Designing an antibody against 8-oxo-dGTP diphosphatase

Our target is 8-oxo-dGTP diphosphatase from Proteinivoraceae, a type of enzyme that clears oxidized nucleotides before they enter DNA.

Target sequence: MIEVCAAIIIHEGRILIAQRPEGDSLENMWEFPGGKIEEGETPEQSLRREILEELGIEIIVGDFFSENIHKYPDKEIRLRSYLCSVVDGQPTNEFHQKIIWVPVAGLAEYLFAPADIPFIRKLETFAIDVD

The site combines loops around S25, P73 and L111 with neighboring strands and short helical stretches. It offers exposed hydrophobic groups, such as M29, W30 and P114, alongside charged ones, such as E27, K98 and E109.

Our binder is an antibody Fv, with these starting sequences: VH: QVQLQQSGAELVKPGASVKLSCKASGYSFTFLDSYWVKQRPGQGLEWIGEIDPETGDTNFNEKFKSKATLTVDKSSSTAYMQLSSLTSEDSAVYYCTRGAPFQYWGQGTLVTVSA VL: DIQMTQSPASLSVSVGETVTITCRASENIDYLLAWYQQKQGKSPQLLVYAVTNLYDGVPSRFSGSGSGTQYSLKINSLQSEDFGSYYCQHSSSHTTTFGGGTKLEIK

In silico complex, binder last:
């Protein structure tokens, strides 16, 4: 079981989504940015580290949003997502092919990695509050 | 509602060129590559190439590198493919699509090369 | 370049039967495999992506499987609207390759 976390970063009514990089196992598909939880990290610590590395911004990790245990052909992952907000600055793309801010209604226009799909469905049926 | 609207059928003579268009709507055109696919009558699908609408960078199936030229017009959200030095082997339906895996496809443009 | 070898090239089957279409990649393609359906006179439509994930609106009688170099699309309890052609596809940032296709004829 691989432990992974994802940041659902909300800013001005839009959600940040990212296209997985070239050479990655699910390249070209879209995801909420995040990564593998390292030994000794909490999910919050992991997300702050990953988002700083990938997007060059600092985030506040808020409420747990949802969890998906997804079975790929050769591995099983536990993906935990958190609602996040931006502390300051604009994201820079240090890792992904592309990054984009989209309203919830726009999420359906992108093909997400399978593990992320349940979060998309929940967002579409659930009002998002952001401080 | 993503839509890829392709230009109409073409009847052309051997040795000519043709320029096909694919107008995109319902998504941020510059954030997904445009792809072109060939299908001869009664045959399978062949990838021709792709273009990044933001940078103009292209990537081609080697078979089509000297046959096809891909361009975009960002202001009209339109991708173009020009086919040159047409032969009967170029008679096919040509599809545009976006992003891989291909979630949305244009309706196809029939090109008929006839003497 | 990665080659995708799809089999069989054609099938003639009855409604209610179960069909399996296979696709072999010339090298490991990880999860970058999709399946498309093309009905006569229409554009292709995405059925399955990332090997096993059904695209939205695709009936549950369709399923994808496989890993490494060997992949399959299965259609349980075939319906009359399932006839047409089926294609596997590998796509990466450098290349996109379709299988040769399988024509499914309903008898």
């Amino acid at each position: 079981m691989i432990e992974v976390c994802a940041a659902i970063i909300i800013h001005e009514g839009r959600i940040l989504i990212a296209q997985r990089p070239e050479g990655d196992s699910l390249e070209n598909m879209w995801e909420f940015p995040g990564g593998k939880i390292e030994e000794g990290e909490t999910p919050e610590q992991s997300l702050r580290r990953e988002i700083l590395e990938e997007l060059g911004i600092e985030i506040i990790v808020g409420d747990f949003f949802s969890e998906n245990i997804h079975k790929y052909p050769d591995k099983e992952i536990r993906l935990r997502s958190y609602l996040c907000s931006v502390v300051d600055g604009q994201p820079t793309n240090e890792f992904h092919q592309k990054i984009i801010w989209v309203p919830v209604a726009g999420l359906a226009e992108y093909l997400f990695a399978p593990a992320d799909i349940p979060f998309i469905r929940k967002l579409e049926t659930f009002a998002i509050d952001v401080d | 509602q993503v839509q890829l609207q392709q230009s109409g059928a073409e009847l052309v003579k051997p040795g000519a060129s043709v320029k096909l268009s694919c107008k995109a709507s319902g998504y941020s055109f510059t954030f997904l590559d445009s792809y072109w696919v060939k299908q001869r009558p009664g045959q399978g699908l062949e990838w021709i190439g792709e273009i990044d609408p933001e940078t103009g960078d292209t990537n081609f199936n080697e078979k089509f590198k000297s046959k096809a030229t891909l361009t975009v017009d960002k202001s009209s959200s339109t991708a173009y493919m020009q086919l040159s030095s047409l032969t009967s082997e170029d008679s096919a339906v040509y599809y545009c699509t976006r992003g891989a895996p291909f979630q949305y496809w244009g309706q196809g443009t029939l090109v008929t090369v006839s003497a | 370049d990665i080659q995708m070898t799809q089999s069989p090239a054609s099938l003639s089957v009855s409604v209610g039967e179960t069909v399996t279409i296979t696709c072999r990649a010339s090298e490991n393609i990880d999860y970058l495999l999709a399946w498309y359906q093309q009905k006569q006179g229409k554009s292709p439509q995405l059925l399955v992506y990332a090997v096993t994930n059904l695209y939205d609106g695709v009936p549950s009688r369709f399923s994808g499987s496989g890993s490494g170099t060997q992949y399959s699309l299965k259609i349980n309890s075939l319906q009359s609207e399932d006839f047409g052609s089926y294609y596997c596809q590998h796509s990466s940032s450098h290349t996109t390759t379709f299988g040769g296709g399988t024509k499914l004829e309903i008898k």

Numbering runs sequentially along each chain. Antibody residues carry the label heavy-chain or light-chain, and unlabeled residues are the target's. Every structure and every conclusion about binding here is computed, not measured. We compare each candidate with the working design, the best one so far.

1. We begin with heavy-chain S28→H and light-chain Y31→K, both in the first CDR loops. The serine grazes target I100, while the tyrosine rests against S25, L26, Y72 and P73 and hydrogen-bonds to D74. Predicted binding is sharply reduced, and the model cannot place the antibody reliably. Losing a broad aromatic contact is a plausible cause, although the edits cannot be separated. We keep the starting design.

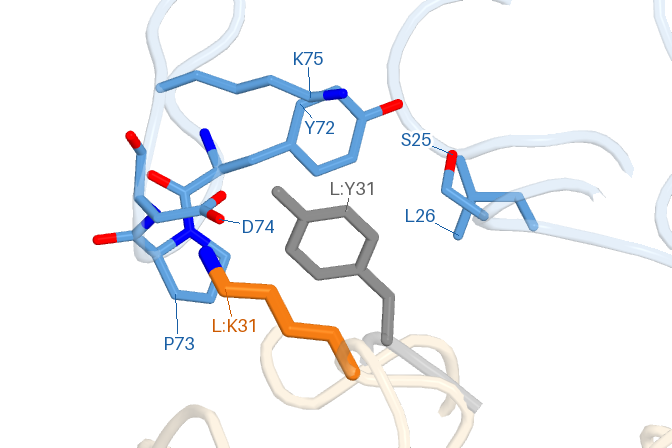
Light-chain Y31→K, overlaid on the earlier pose, near target S25, L26, Y72, P73 and D74, with the old side chain gray, the new one orange and target residues blue. Dashes in these pictures mark polar contacts in a single prediction; a bond that most other predictions lack is treated as absent in the text.

2. Next comes heavy-chain A100→N in CDR-H3, where alanine only brushes target N28. This edit is predicted to improve binding greatly. The asparagine settles against N28, and heavy-chain Y27 gains contact with P103, A105 and G106, although some hydrogen bonds to K98, A108 and E109 disappear. A longer polar side chain may suit its polar neighbor and help reseat the heavy chain. This becomes the working design.

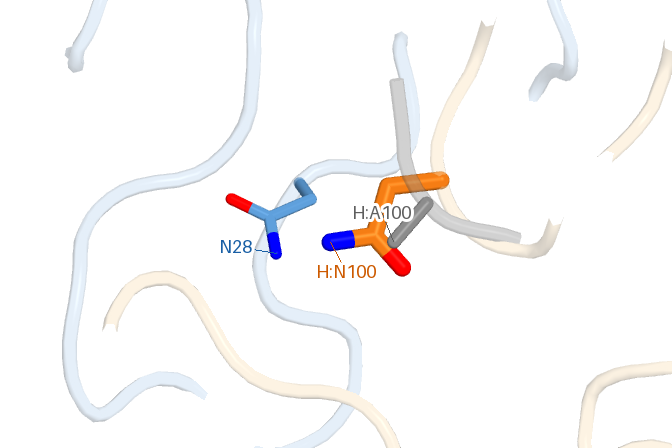
Heavy-chain A100→N beside target N28.

3. In CDR-L2 we try light-chain V51→E and T52→N, at positions that scarcely reach target P73. Predicted binding is essentially unchanged. The glutamate remains marginal and the asparagine finds no lasting partner, suggesting that these positions lie too far out to matter much. Neither edit is kept.

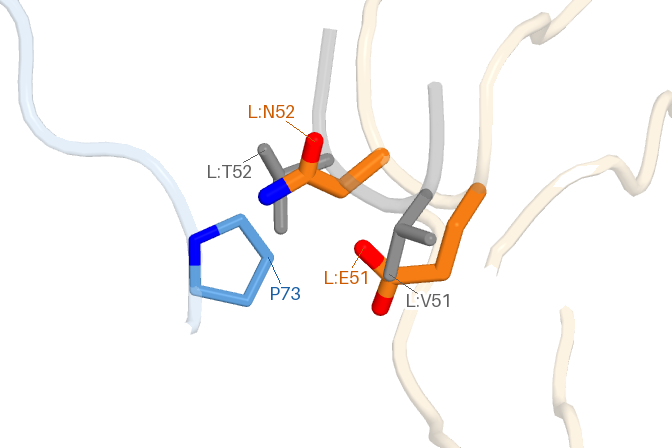
Light-chain V51→E and T52→N near target P73.

4. This candidate combines heavy-chain D52→E, heavy-chain Y104→N and light-chain A50→D. The original aspartate forms a salt bridge with target K98, the tyrosine hydrogen-bonds to the backbone of A108 and E109, and the alanine lies against M29 and P114. The combination is computed to be strongly unfavorable. The salt bridge survives, but the asparagine disengages and the new aspartate trades M29 and P114 for L26. Placing a charge on this hydrophobic patch may be costly, though no edit is tested alone.

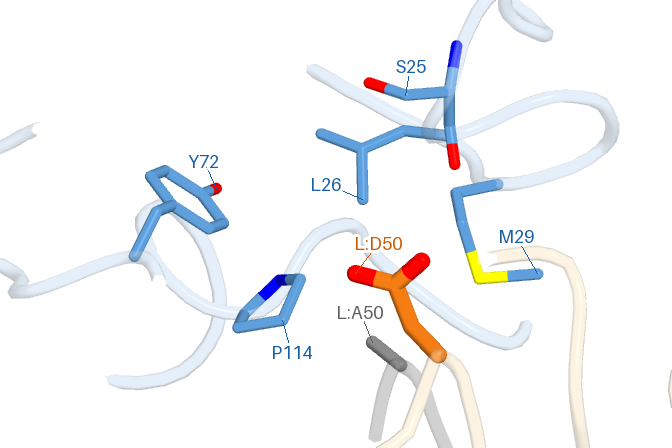
Light-chain A50→D among target L26, M29, Y72 and P114.

5. Now take heavy-chain Q103→D, replacing a CDR-H3 glutamine that leans on target L111. The candidate is predicted to bind worse. The aspartate leaves L111 and just reaches E109, while heavy-chain Y27 loses P103, A105 and G106. In this setting, a shorter, acidic side chain may struggle to hold the leucine with a glutamate nearby.

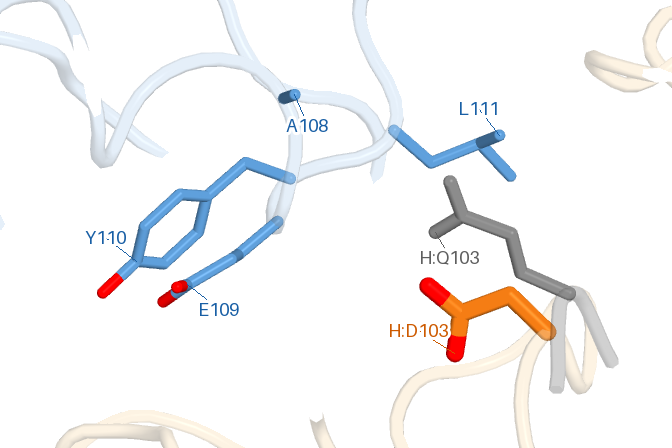
Heavy-chain Q103→D near target A108, E109 and L111.

6. We pair heavy-chain S28→H with heavy-chain P101→R. In the working design, the serine hydrogen-bonds to target E109 and touches Y110, and the proline sits on L111. The pair is predicted to impair binding severely. Arginine keeps L111 and adds M29, but histidine makes no stable contact, and heavy-chain Y27 shifts away from P103 and A105. The larger ring may not fit where serine does, or removing proline may loosen CDR-H3.

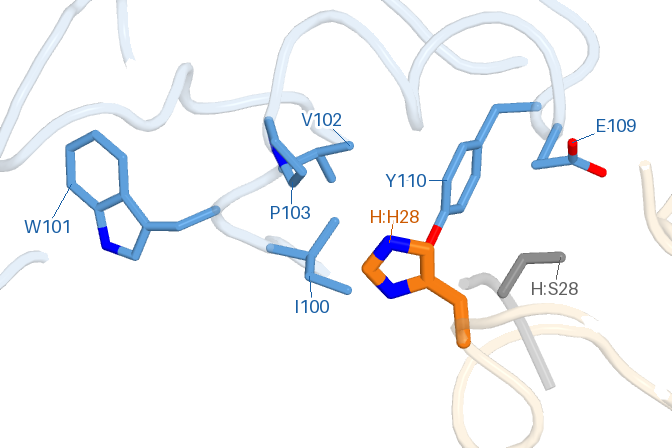
Heavy-chain S28→H near target I100, P103, E109 and Y110.

7. Here the edits are heavy-chain S28→R, light-chain L32→V and light-chain S93→G. The heavy-chain serine engages target E109 and Y110, the leucine touches L26 and E27, and the CDR-L3 serine contacts E22 and hydrogen-bonds to E27, N28 and Q97. This candidate underperforms badly in silico. Valine preserves the leucine's partners, but glycine retains only a backbone bond to E27. Arginine fails to pair with E109, hinting that fit matters more there than opposite charge.

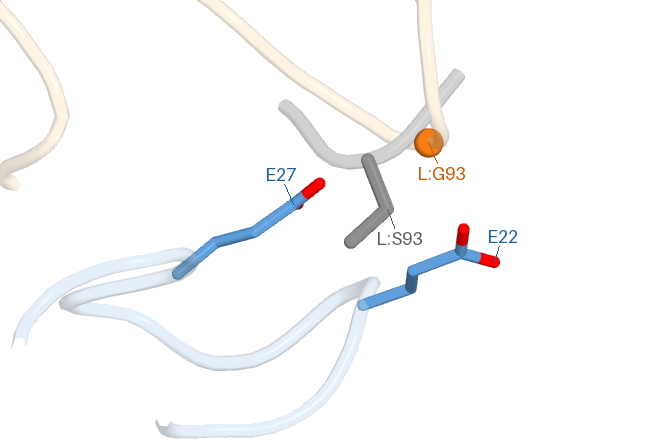
Light-chain S93→G near target E22 and E27, with the old binder overlaid on the new pose.

8. Heavy-chain L32→I rearranges a CDR-H1 side chain that lies against target W30 and Y110. Predicted binding is reduced. Isoleucine keeps Y110 but loses W30, and heavy-chain Y27 slips off the patch around P103. The isomers are similarly hydrophobic, so shape is the likely explanation: leucine branches farther from the backbone and can reach both rings.

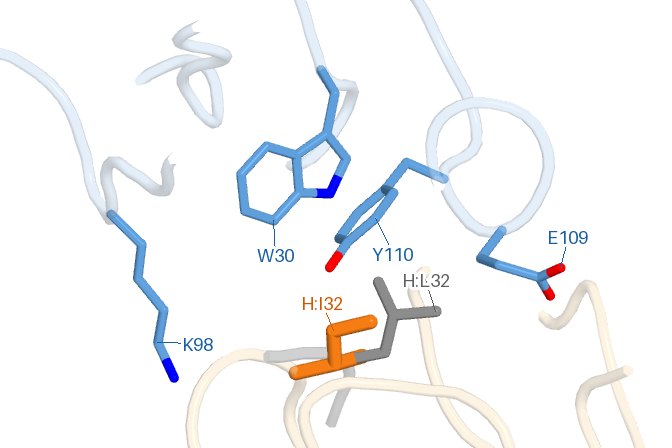
Heavy-chain L32→I beside target W30 and Y110.

9. Consider heavy-chain S28→G with light-chain S93→G. The first serine hydrogen-bonds to target E109, and the second to E27, N28 and Q97. The result is computed to be unfavorable. The glycines keep backbone bonds to E109 and E27, respectively, but the side-chain contacts vanish. Lost hydroxyl bonds or added loop flexibility could account for the decline.

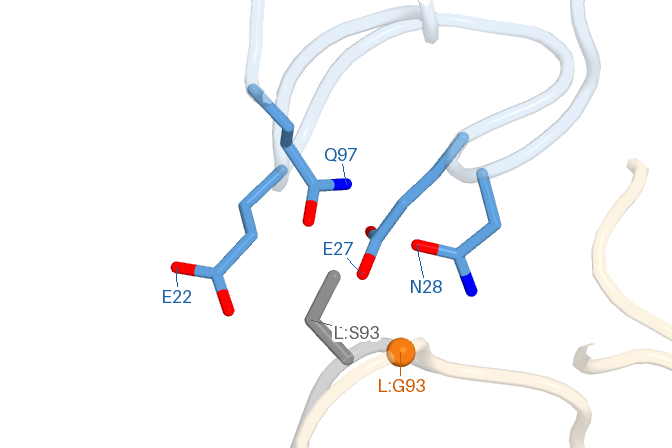
Light-chain S93→G among target E22, E27, N28 and Q97.

10. We turn to heavy-chain Y104→N, light-chain A50→W and light-chain S93→K. The tyrosine bonds to the backbone of target A108 and E109, the alanine touches M29 and P114, and the serine engages E22, E27, N28 and Q97. Predicted binding stays about level. Asparagine again disengages, while tryptophan spreads across L26, M29, Y72 and P73 and bonds to the S25 backbone. Lysine holds E27 and Q97. Gains may offset losses, and the working design stands.

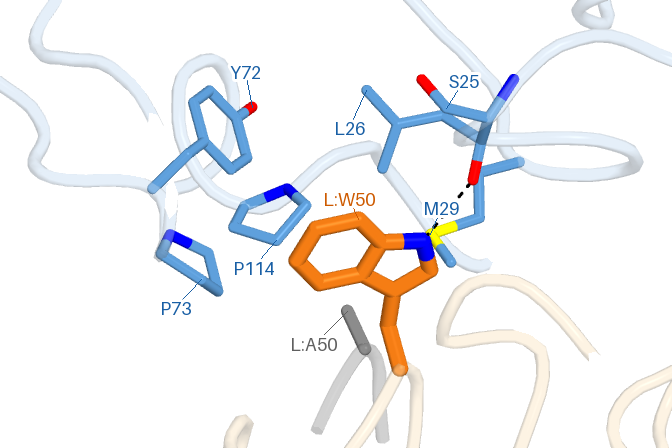
Light-chain A50→W among target S25, L26, M29, Y72, P73 and P114.

11. Heavy-chain Y27→L replaces a CDR-H1 tyrosine that covers target P103, A105, G106 and E109, with a backbone bond to the last. The edit is predicted to impair binding. Leucine touches only E109, and neighboring heavy-chain S28 loses its hold on that glutamate. The long, flat ring probably both covers this surface and positions the loop.

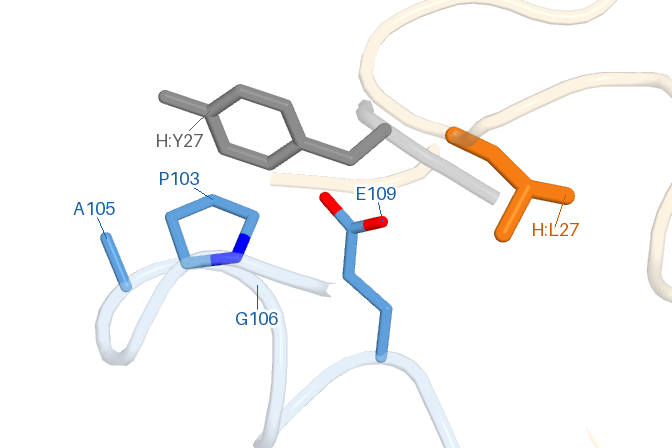
Heavy-chain Y27→L near target P103, A105, G106 and E109.

12. In CDR-L3, light-chain H94→K replaces a histidine that touches and hydrogen-bonds to target E22. The computed effect is roughly neutral. Lysine forms a salt bridge with E22, but light-chain S93 loses its bonds to N28 and Q97. One polar interaction seems to be traded for others, so the histidine stays.

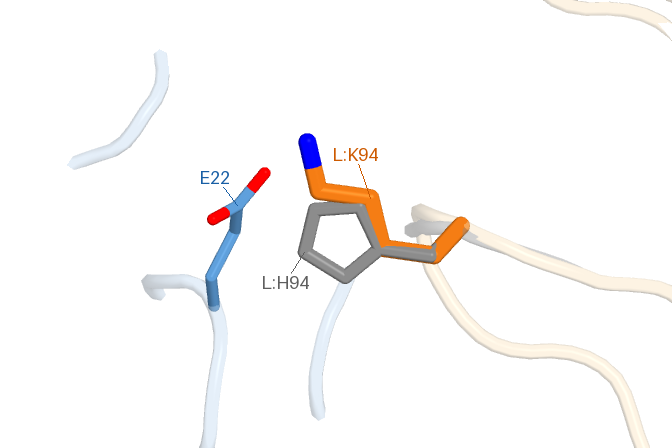
Light-chain H94→K beside target E22.

13. Next are light-chain N53→V and S93→N. The CDR-L2 asparagine rests on target P114, while the serine contacts E22, E27, N28 and Q97. This candidate outperforms the working design in silico. Valine keeps P114 and adds I117, whereas the new asparagine shows only the backbone bond to E27. Better hydrophobic matching by valine is a reasonable inference, though its effect is not isolated. Both edits are carried forward.

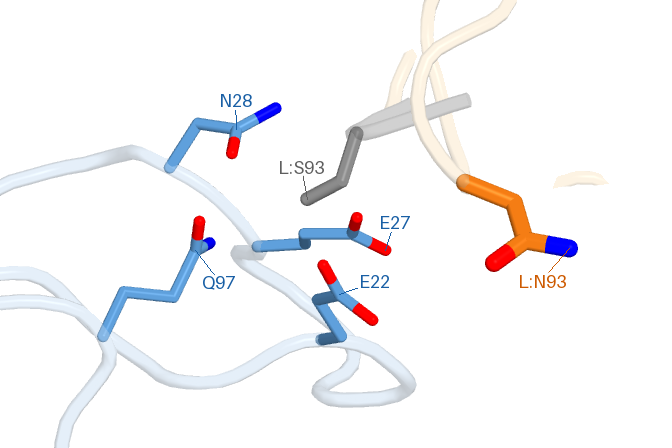
Light-chain S93→N among target E22, E27, N28 and Q97.

14. We now combine heavy-chain F31→H, heavy-chain G99→D and light-chain Y55→I. The phenylalanine touches target I100 and bonds through its backbone to K98, the glycine has no consistent partner, and the tyrosine lies on L111. Predicted binding is improved. Histidine keeps I100, aspartate hydrogen-bonds to Q19 and W30, and isoleucine hardly reaches L111. Light-chain Y49 gains F112, while heavy-chain Y27 gives up P103 and G106. The new bonds may help, but credit belongs to the group, which joins the working design.

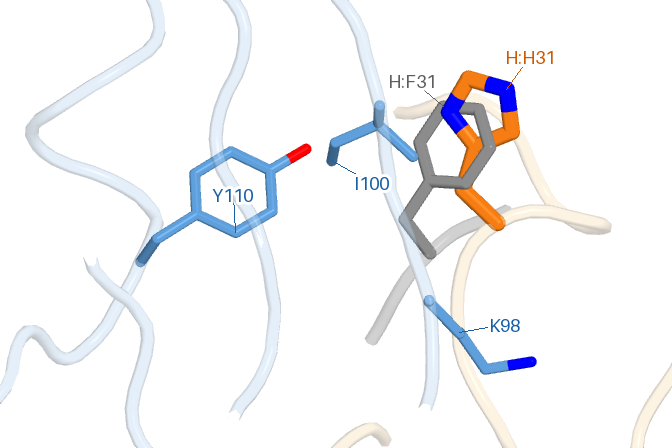
Heavy-chain F31→H near target K98, I100 and Y110.

15. This candidate carries heavy-chain D99→G, heavy-chain Q103→D and light-chain H94→K. The original aspartate bonds to target Q19 and W30, the glutamine touches L111, and the histidine bonds to E22. Predicted binding hardly moves. Glycine loses those bonds and lysine only skims E22, but the new aspartate holds L111 this time, and heavy-chain H31 bonds to Y110. The bonds to Q19 and W30 therefore look replaceable, and the cost of heavy-chain Q103→D seems to depend on context. We keep the working design.

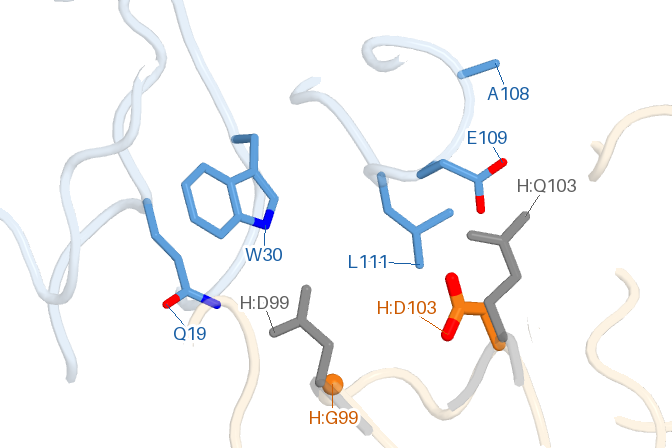
Heavy-chain Q103→D and D99→G near target Q19, W30, E109 and L111.

16. Isoleucine enters through heavy-chain D99→I, light-chain A50→I and light-chain S92→I. The aspartate bonds to target Q19 and W30, the alanine touches M29 and P114, and the serine bonds to E27. The candidate is predicted to bind worse. The first isoleucine contacts Y110 and L111, the second adds L26, and the third just grazes G23 and E27. Heavy-chain N100 also loses a backbone bond to N28. The added hydrophobic contact apparently fails to repay the lost hydrogen bonds.

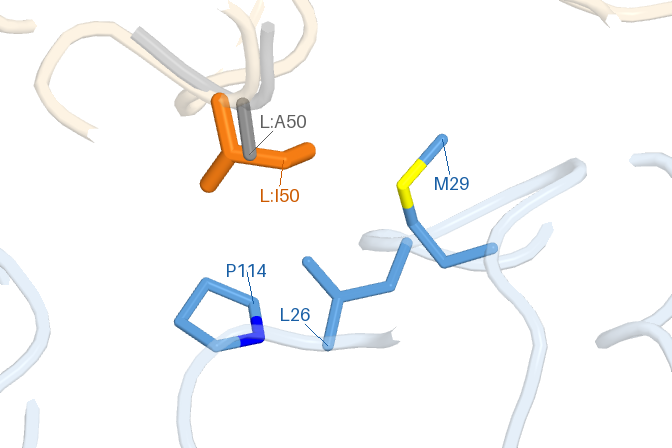
Light-chain A50→I beside target L26, M29 and P114.

17. We try light-chain Y31→I with light-chain A50→K. The tyrosine covers target S25, L26, Y72 and P73, with a backbone bond to S25, and the alanine touches M29 and P114. Predicted binding is greatly reduced. Isoleucine retains just a glancing contact with P73. Lysine turns toward S25 and L26, abandoning M29 and P114, and light-chain V53 loses I117. Both the missing ring and a charge near the hydrophobic patch may contribute.

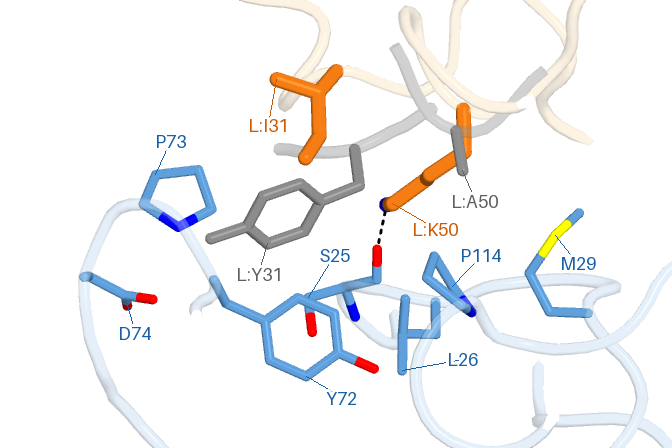
Light-chain Y31→I and A50→K among target S25, L26, M29, Y72, P73 and P114.

The best design overall is candidate 14, which is predicted to bind far better than the start, with a confidently modelled interface. It carries heavy-chain F31→H, G99→D and A100→N, and light-chain N53→V, Y55→I and S93→N.

Final sequences: VH: QVQLQQSGAELVKPGASVKLSCKASGYSFTHLDSYWVKQRPGQGLEWIGEIDPETGDTNFNEKFKSKATLTVDKSSSTAYMQLSSLTSEDSAVYYCTRDNPFQYWGQGTLVTVSA VL: DIQMTQSPASLSVSVGETVTITCRASENIDYLLAWYQQKQGKSPQLLVYAVTVLIDGVPSRFSGSGSGTQYSLKINSLQSEDFGSYYCQHSSNHTTTFGGGTKLEIK

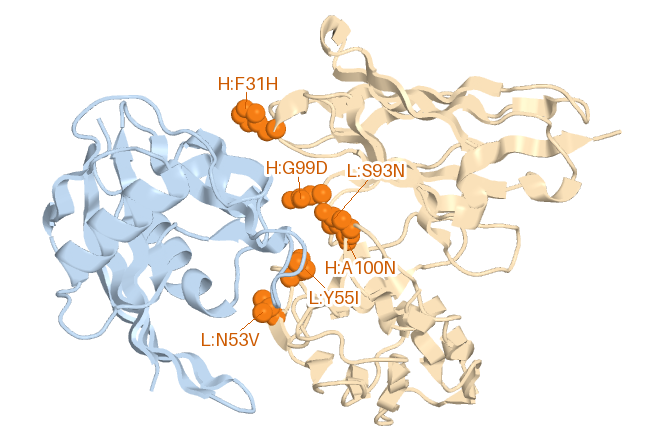
The final complex, with the target pale blue, the binder pale orange and side chains that differ from the start as orange spheres.

So what does this target want? The predictions favor well-fitted cover for its hydrophobic surfaces: an aromatic ring at light-chain 31 across L26, Y72 and P73, leucine at heavy-chain 32 against W30 and Y110, and tyrosine at heavy-chain 27. Light-chain Y49, A50 and V53 cover the patch formed by M29, F112, P114 and I117, while heavy-chain P101 and Q103 join light-chain Y49 on L111.

Around these surfaces, the predictions favor compact polar side chains. Asparagine at heavy-chain 100, facing N28, gives the clearest single gain. In the final model, heavy-chain D33 and D52 pair with K98, and light-chain S92, N93 and H94 hydrogen-bond across E22, E27, N28 and Q97.

The predictions argue against shortening heavy-chain Y27 or swapping heavy-chain L32 for its isomer. With less certainty, because these edits never come alone, they also discourage replacing heavy-chain S28, removing the ring at light-chain 31, putting a charge at light-chain 50, and trading hydrogen-bonding residues for hydrophobic bulk.